The starting design is a 93-residue minibinder that lays one of its strands alongside the C-terminal tail of its target, an RNA-binding protein from Variovorax (possibly a single domain of it). All structures and binding changes described here come from a computational model, and none has been observed experimentally.

Target sequence: MARLWLGNVESGVSEEEIGTFLMKFGFPAFSELQHVADDGSPLAVIVDFSNVDSEALRNLKERIHDLYWGKGRIVARVLKDDLA

Starting design: HKLSKKQRKEYKRKQKIFVKRLKKSFGLSDKKAKEAVKILKKNLKSKNAFLKAGIVVAKLLNVKPRLLGYDDGFIALFIDPKTGKSVPQEFHN

Here is the predicted structure of the unmutated complex.
């Protein structure tokens, strides 16, 4: 299991649209998506992938980090284990 | 090496957004929001100092920080334990 932070997504973008965007750039289908910003600002989500390792996800992340999507440049980070 | 003029402007902009999100998400008074900005401003020298200041602000506001690491930085989430609302802040080296 590997996790992707996806930030600065235009508000109003659906989970389906996020999944479609990621698959367009070669990501597998995500297994779970968690919203982490909820104040009407640009969206931030954590996207879980059950069948890809972090190294593969790092390579895919390079395809989308800082890419324009809608009116902003998205932020993509491959997450490690949580810090205390 | 000191921050460029562009970098200083960007840090100020991010700081204002951060404070606005804290006020909106946690209902802070103007006094507490100004105190939070003051603590953050004292600690702009490095990402580690800014992270420590963020944790101090989280304790001041009685919220829980969660840290998510990545290759060259981390994300701090400030989470209201009563409502579950979160305010993320990225720290990048």

The binder's first strand forms backbone hydrogen bonds from L67 and G69 to target L83 and K80. Binder L68, I75, L77 and P88 gather around W5, an aromatic residue on the target's sheet, while binder Y70 rests against target R77. Salt bridges link binder R21, R66, D71 and E90 to target D39, D82, R58 and R77, respectively. Every swap below is made in the binder and judged against the best design so far.

The first variant combines L77->F and P88->D, and the modelled interaction gets weaker. Both original residues lie against target W5, and P88 also meets target A37. A bulkier ring or a charge may suit this nonpolar patch poorly, but the model cannot place the variant reliably, so its new contacts are unknown.

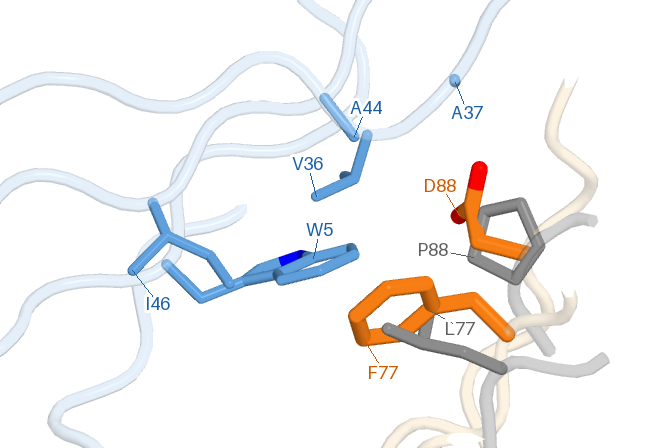
P88->D and L77->F near target W5, V36 and A37, with old side chains in gray, new ones in orange and target residues in blue. Dashes in these pictures mark polar contacts in a single prediction; the text counts only contacts that most of the models share.

D71->W is predicted to diminish binding sharply. The loop aspartate pairs with target R58 and K80, which tryptophan cannot do. Losing that charge pairing may be costly in this design, although no dependable pose shows where the indole goes.

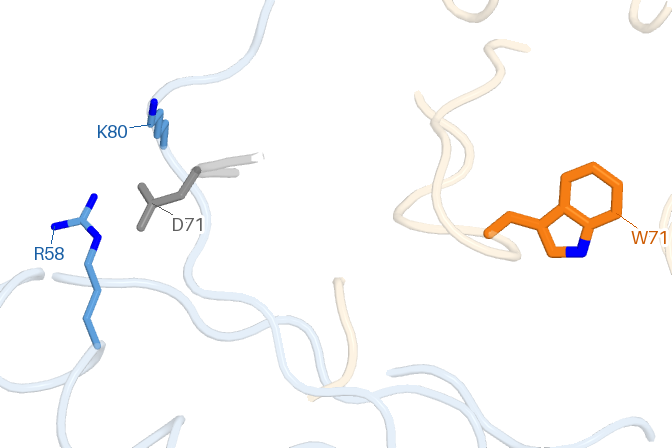
D71->W beside target R58 and K80, with the variant laid onto the earlier design's pose.

With L68->V and L77->F together, the predicted effect is negative. L68 spans target W5 and L79, and the shorter valine may not reach both. The pose is uncertain, and the phenylalanine could equally be responsible.

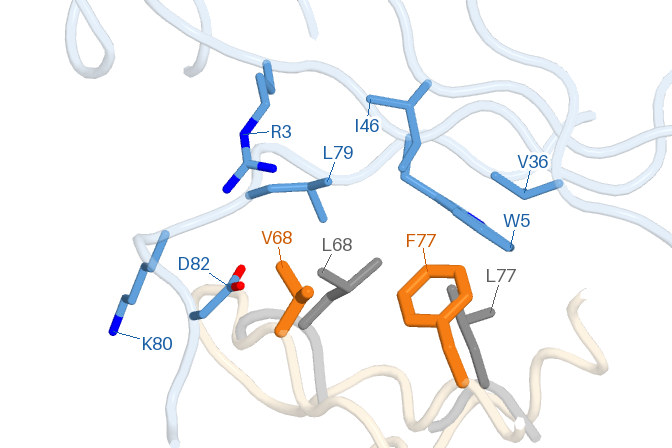
L68->V and L77->F near target W5, V36, I46 and L79.

The pair R21->L and K24->L is predicted to destabilize the complex. These helix residues hold target D39, the arginine through a salt bridge and the lysine through a hydrogen bond to its backbone. Leucine side chains can make neither, a plausible cost, though the variant's placement is unresolved.

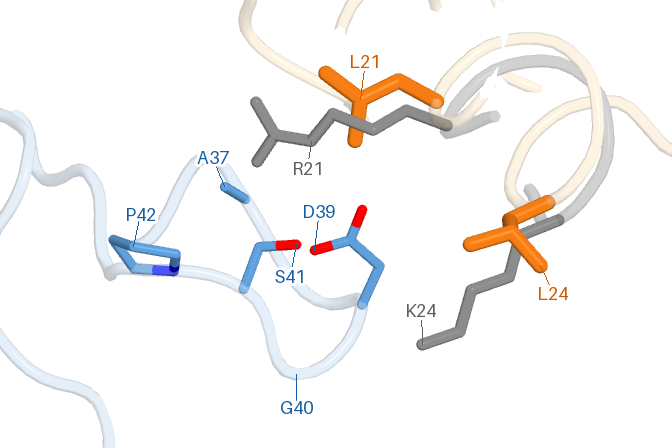
R21->L and K24->L near target D39, G40 and S41, overlaid on the earlier design's pose.

Y70->Q is predicted to impair binding. The tyrosine lies against target R77, and an aromatic ring offers arginine a broad surface that glutamine lacks. This explanation rests on the old contact, since the variant has no trustworthy pose.

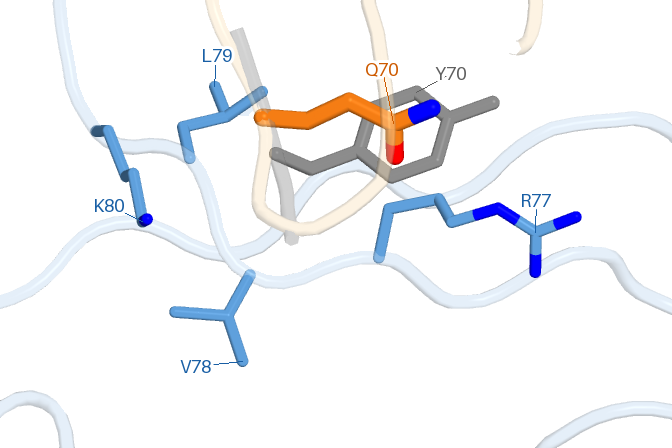
Y70->Q beside target R77, V78, L79 and K80.

When L67->Y is combined with L77->K, the modelled interaction gets much weaker. L67 pairs with the backbone of target L83 and touches its side chain, while L77 sits against target W5. Burying a lysine there could be expensive, but the unsettled pose cannot separate the two swaps.

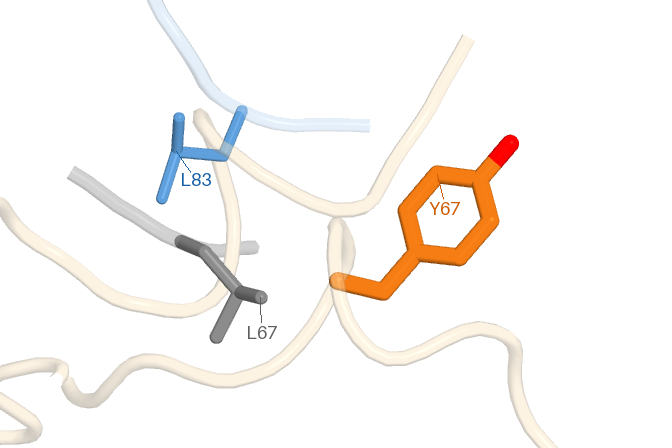
L67->Y beside target L83, with the variant laid onto the earlier design's pose.

D71->Y has a strongly negative predicted effect. Like tryptophan, tyrosine removes the charge that pairs with target R58 and K80. Nothing in this design evidently makes up for it, and the new ring cannot be located with confidence.

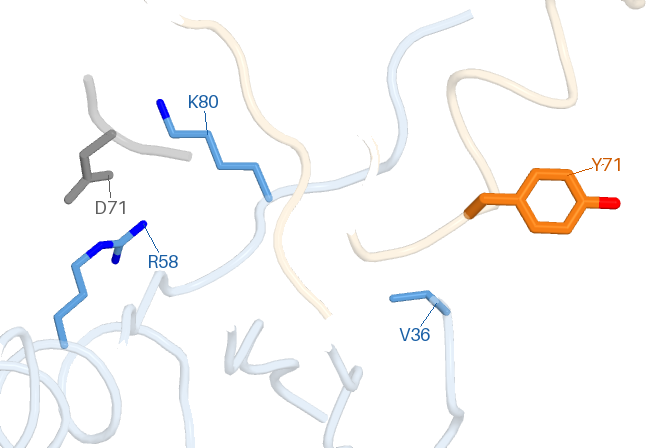
D71->Y with target V36, R58 and K80, superimposed on the earlier design's pose.

Together, E90->A and H92->M are predicted to diminish binding. E90 forms a salt bridge with target R77, which H92 only grazes. The missing bridge is the more obvious suspect, although neither swap is tested alone and the pose remains in doubt.

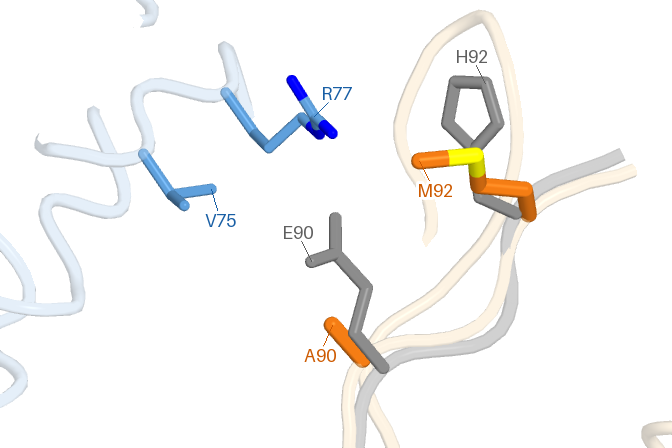
E90->A and H92->M near target V75 and R77.

Y70->E is predicted to destabilize the complex markedly. A carboxylate might seem a natural partner for target R77, yet no convincing pose emerges. As with glutamine, the result suggests that the ring's packing is hard to replace.

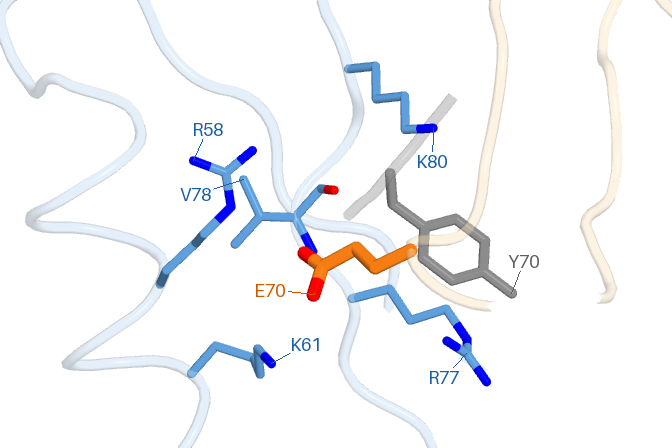
Y70->E among target R58, K61, R77 and K80.

For L67->K with L68->W, the modelled interaction gets weaker. The original leucines contact target L83, W5 and L79. Lysine adds a charge and tryptophan considerable bulk, either of which might disturb the paired strand, but the new arrangement is uncertain.

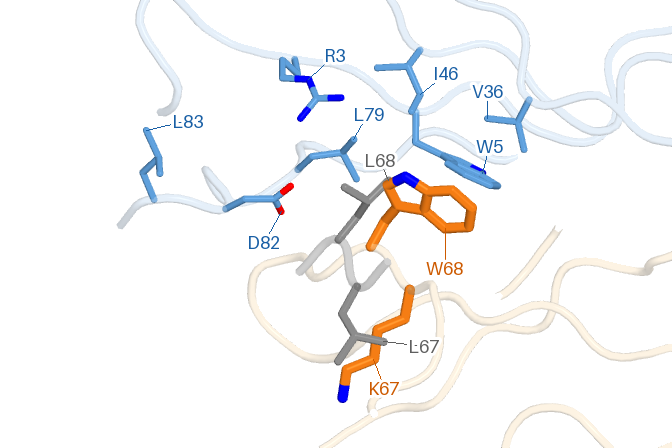
L68->W and L67->K near target W5, L79, D82 and L83.

S25->Y with Y70->Q is predicted to impair binding severely. The ring against target R77 is again lost, and a serine that just brushes target D39 becomes much larger. The decline exceeds that of Y70->Q alone, so S25->Y probably adds a cost, though no reliable pose shows why.

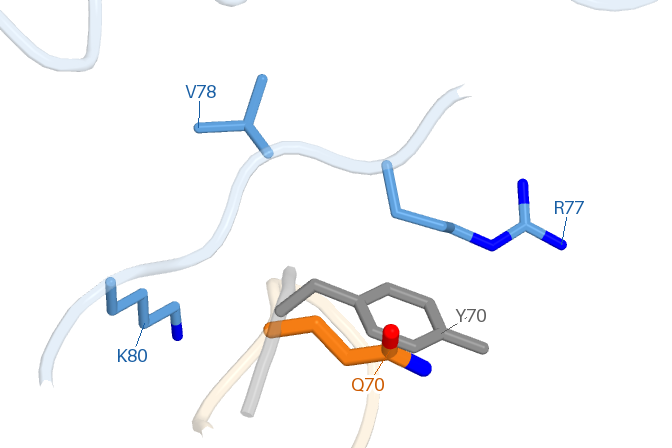
Y70->Q next to target R77, V78 and K80.

The predicted effect of L77->K with E90->I is strongly negative. This variant trades a nonpolar contact with target W5 for a charge and gives up the salt bridge to target R77. Its pose is unclear; both variants with lysine at position 77 fare badly, but each carries another swap.

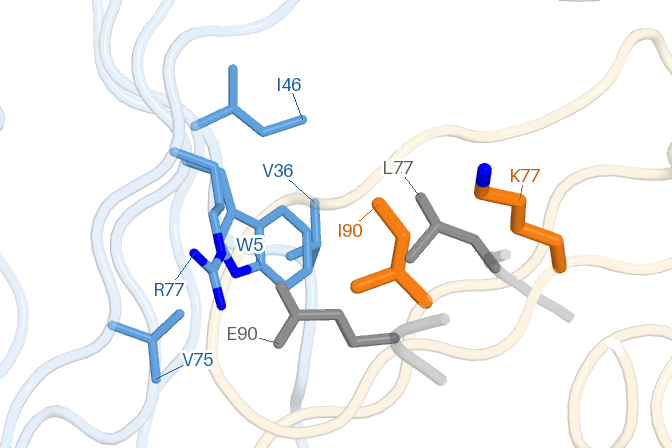
E90->I and L77->K near target W5, V75 and R77, laid onto the earlier design's pose.

With Y70->D, the modelled interaction gets far weaker. Aspartate has little surface to offer target R77, and the variant's position is again ill defined. All three polar replacements for this tyrosine lose ground, the acidic ones most.

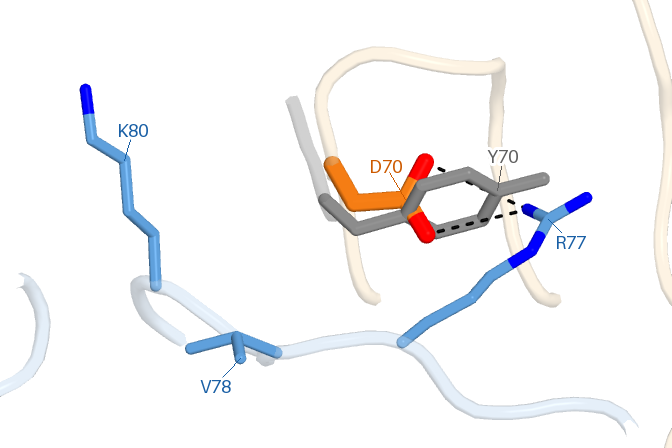
Y70->D beside target R77, V78 and K80.

L51->K with P88->Y is predicted to boost binding greatly. Where the proline touches target W5 and A37, the tyrosine reaches W5 and A44, and its larger ring plausibly fills this part of the sheet better. L51 has no consistent target contact, whereas the lysine just reaches target L83. Binder L77 loses its contact with W5. The contacts point toward the tyrosine, but the gain belongs to the pair, and both swaps are carried forward in what is now the best design so far.

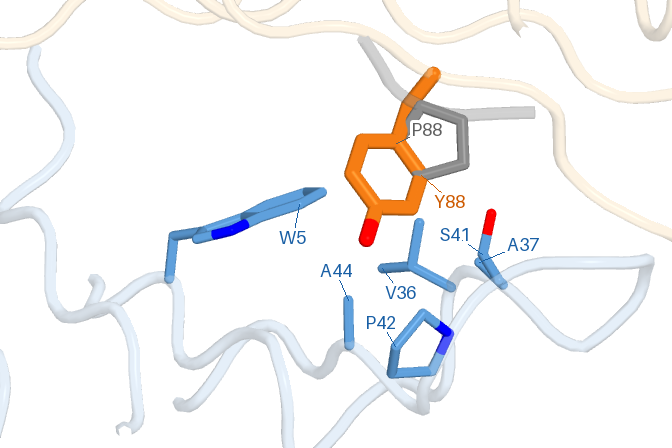
P88->Y among target W5, A37, S41, P42 and A44.

G69->I leaves predicted binding essentially unchanged. The backbone hydrogen bond to target K80 persists, and the new side chain lies against target K80 and L83. Elsewhere, binder K51 settles against target L83 and A84, and binder R66 gains a hydrogen bond to target Q34. The contacts do not explain why these additions bring no benefit, and the swap is not kept.

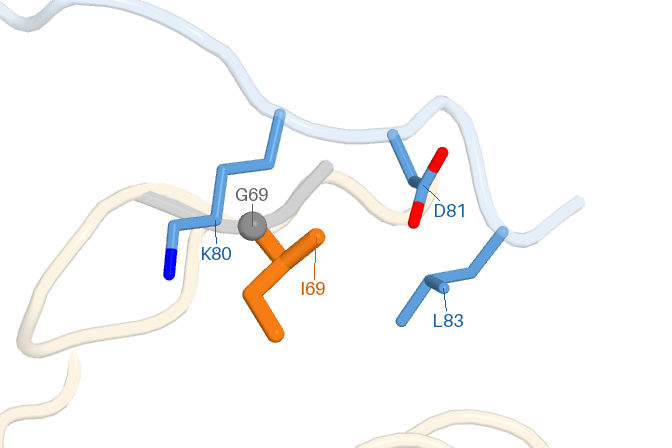
G69->I beside target K80, D81 and L83.

R21->K with Y88->P is predicted to destabilize the complex. In the best design so far, R21 packs against and hydrogen-bonds to target G40 and S41, whereas lysine only skims target D39. Proline returns to target W5 and A37, giving up A44, and binder R66 loses its salt bridge to target D82. The result is consistent with a useful tyrosine, but the arginine's loss may also contribute.

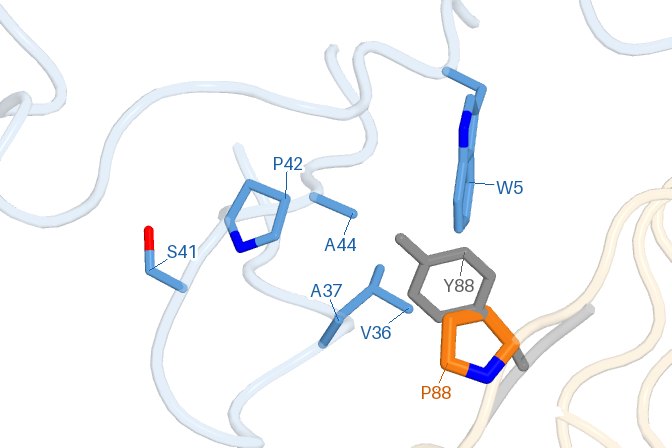
Y88->P near target W5, A37, S41, P42 and A44.

R66->D with L68->E is predicted to diminish binding substantially. R66 pairs with target D82 despite lying near the like-charged target R3, while aspartate makes no lasting contact. Glutamate at position 68 gains a salt bridge to R3 and still touches target L79, but leaves target W5. The new charge pair apparently cannot repay the lost packing and the lost bridge to D82.

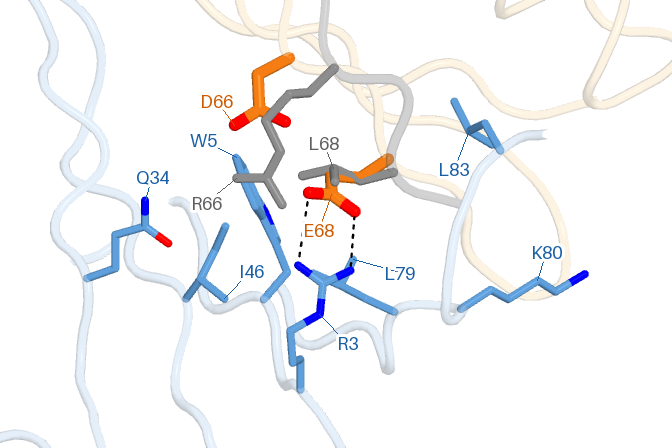
L68->E and R66->D near target R3, W5, Q34 and L79.

D71->W, now made alongside K51 and Y88, is predicted to improve binding. The salt bridge to target R58 gives way to packing against target R58, V78 and K80. Binder R21 gains contact with target P42 and binder K51 with target L83 and A84, while binder E90 loses its bridge to target R77. The same swap has a strongly negative predicted effect on the starting design, so perhaps the indole helps only when the rest of the interface is better anchored. This variant becomes the best design so far.

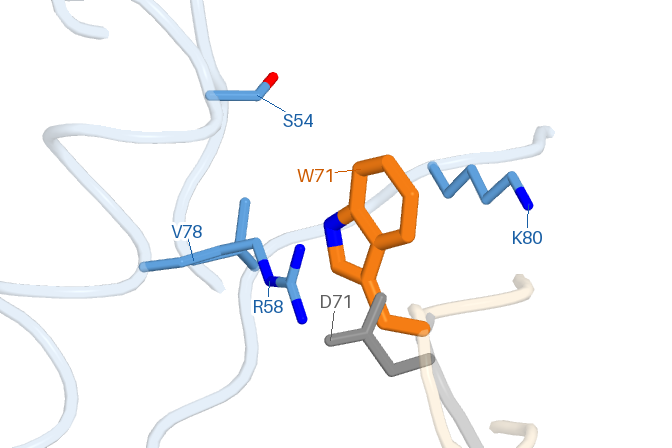
D71->W beside target S54, R58, V78 and K80.

With G69->Q and W71->D, the modelled interaction gets stronger. Glutamine retains the backbone hydrogen bonds to target K80 and D81 and adds packing against both and against target L83. Aspartate recovers the salt bridge to target R58. Binder S86 gains backbone pairing with target S41, while binder K51 loses contact with target A84 and binder Y88 its hydrogen bond to target L43. Both swaps are kept. Because position 71 reverts, this variant differs from the earlier L51->K, P88->Y design only by G69->Q, which suggests that glutamine is beneficial. Its polar end may suit the charged tail better than isoleucine does.

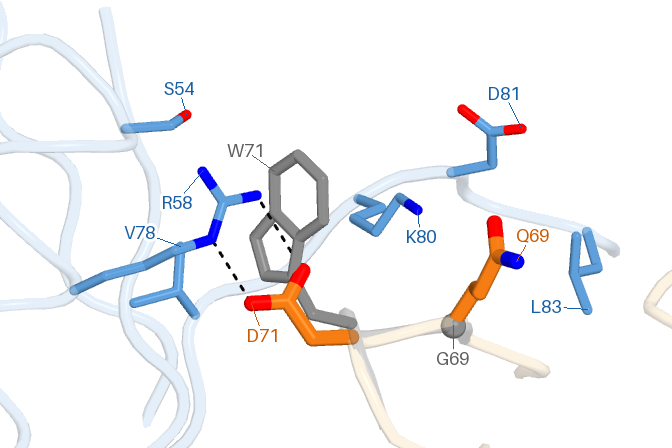
G69->Q and W71->D near target R58, V78, K80, D81 and L83.

This variant is the best overall. It differs from the start by L51->K, G69->Q and P88->Y, has a confidently modelled interface and is predicted to bind much more strongly.

Final design: HKLSKKQRKEYKRKQKIFVKRLKKSFGLSDKKAKEAVKILKKNLKSKNAFKKAGIVVAKLLNVKPRLLQYDDGFIALFIDPKTGKSVYQEFHN

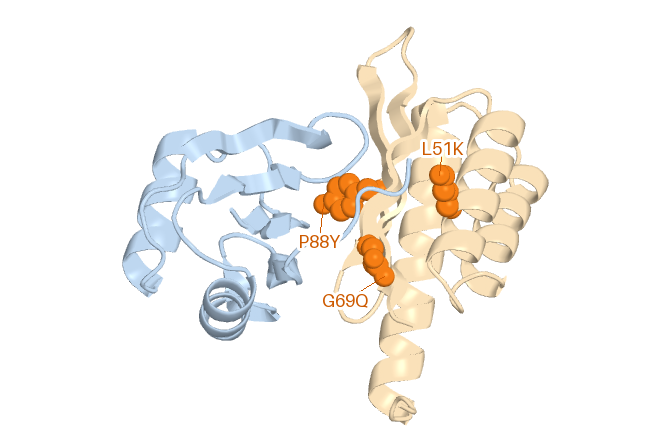
The whole final complex, with the target in pale blue, the binder in pale orange and side chains that differ from the start as orange spheres.

The predictions favor a binder that covers target W5 and pairs a strand with the target's tail from K80 to A84. Around W5, they favor nonpolar side chains such as binder L68 and I75, together with tyrosine at position 88, which in the final model extends to target G7, A37, S41 and A44 and hydrogen-bonds to the backbone of target N8 and P42. Along the tail, binder L67 and Q69 supply backbone bonds and packing, with K51 beside target L83. Target R77 is best met by tyrosine at position 70. Position 71 suits an aspartate facing target R58, with tryptophan favored only in the design already carrying K51 and Y88. Binder R21, R66 and E90 appear worth retaining, though they are only ever replaced as part of a pair.

The predictions argue against glutamine or acidic residues at position 70 and, less directly because the swaps come in pairs, against charge or altered bulk at positions 68 and 77. Near W5, a new salt bridge appears to be a poor trade for well-fitted packing.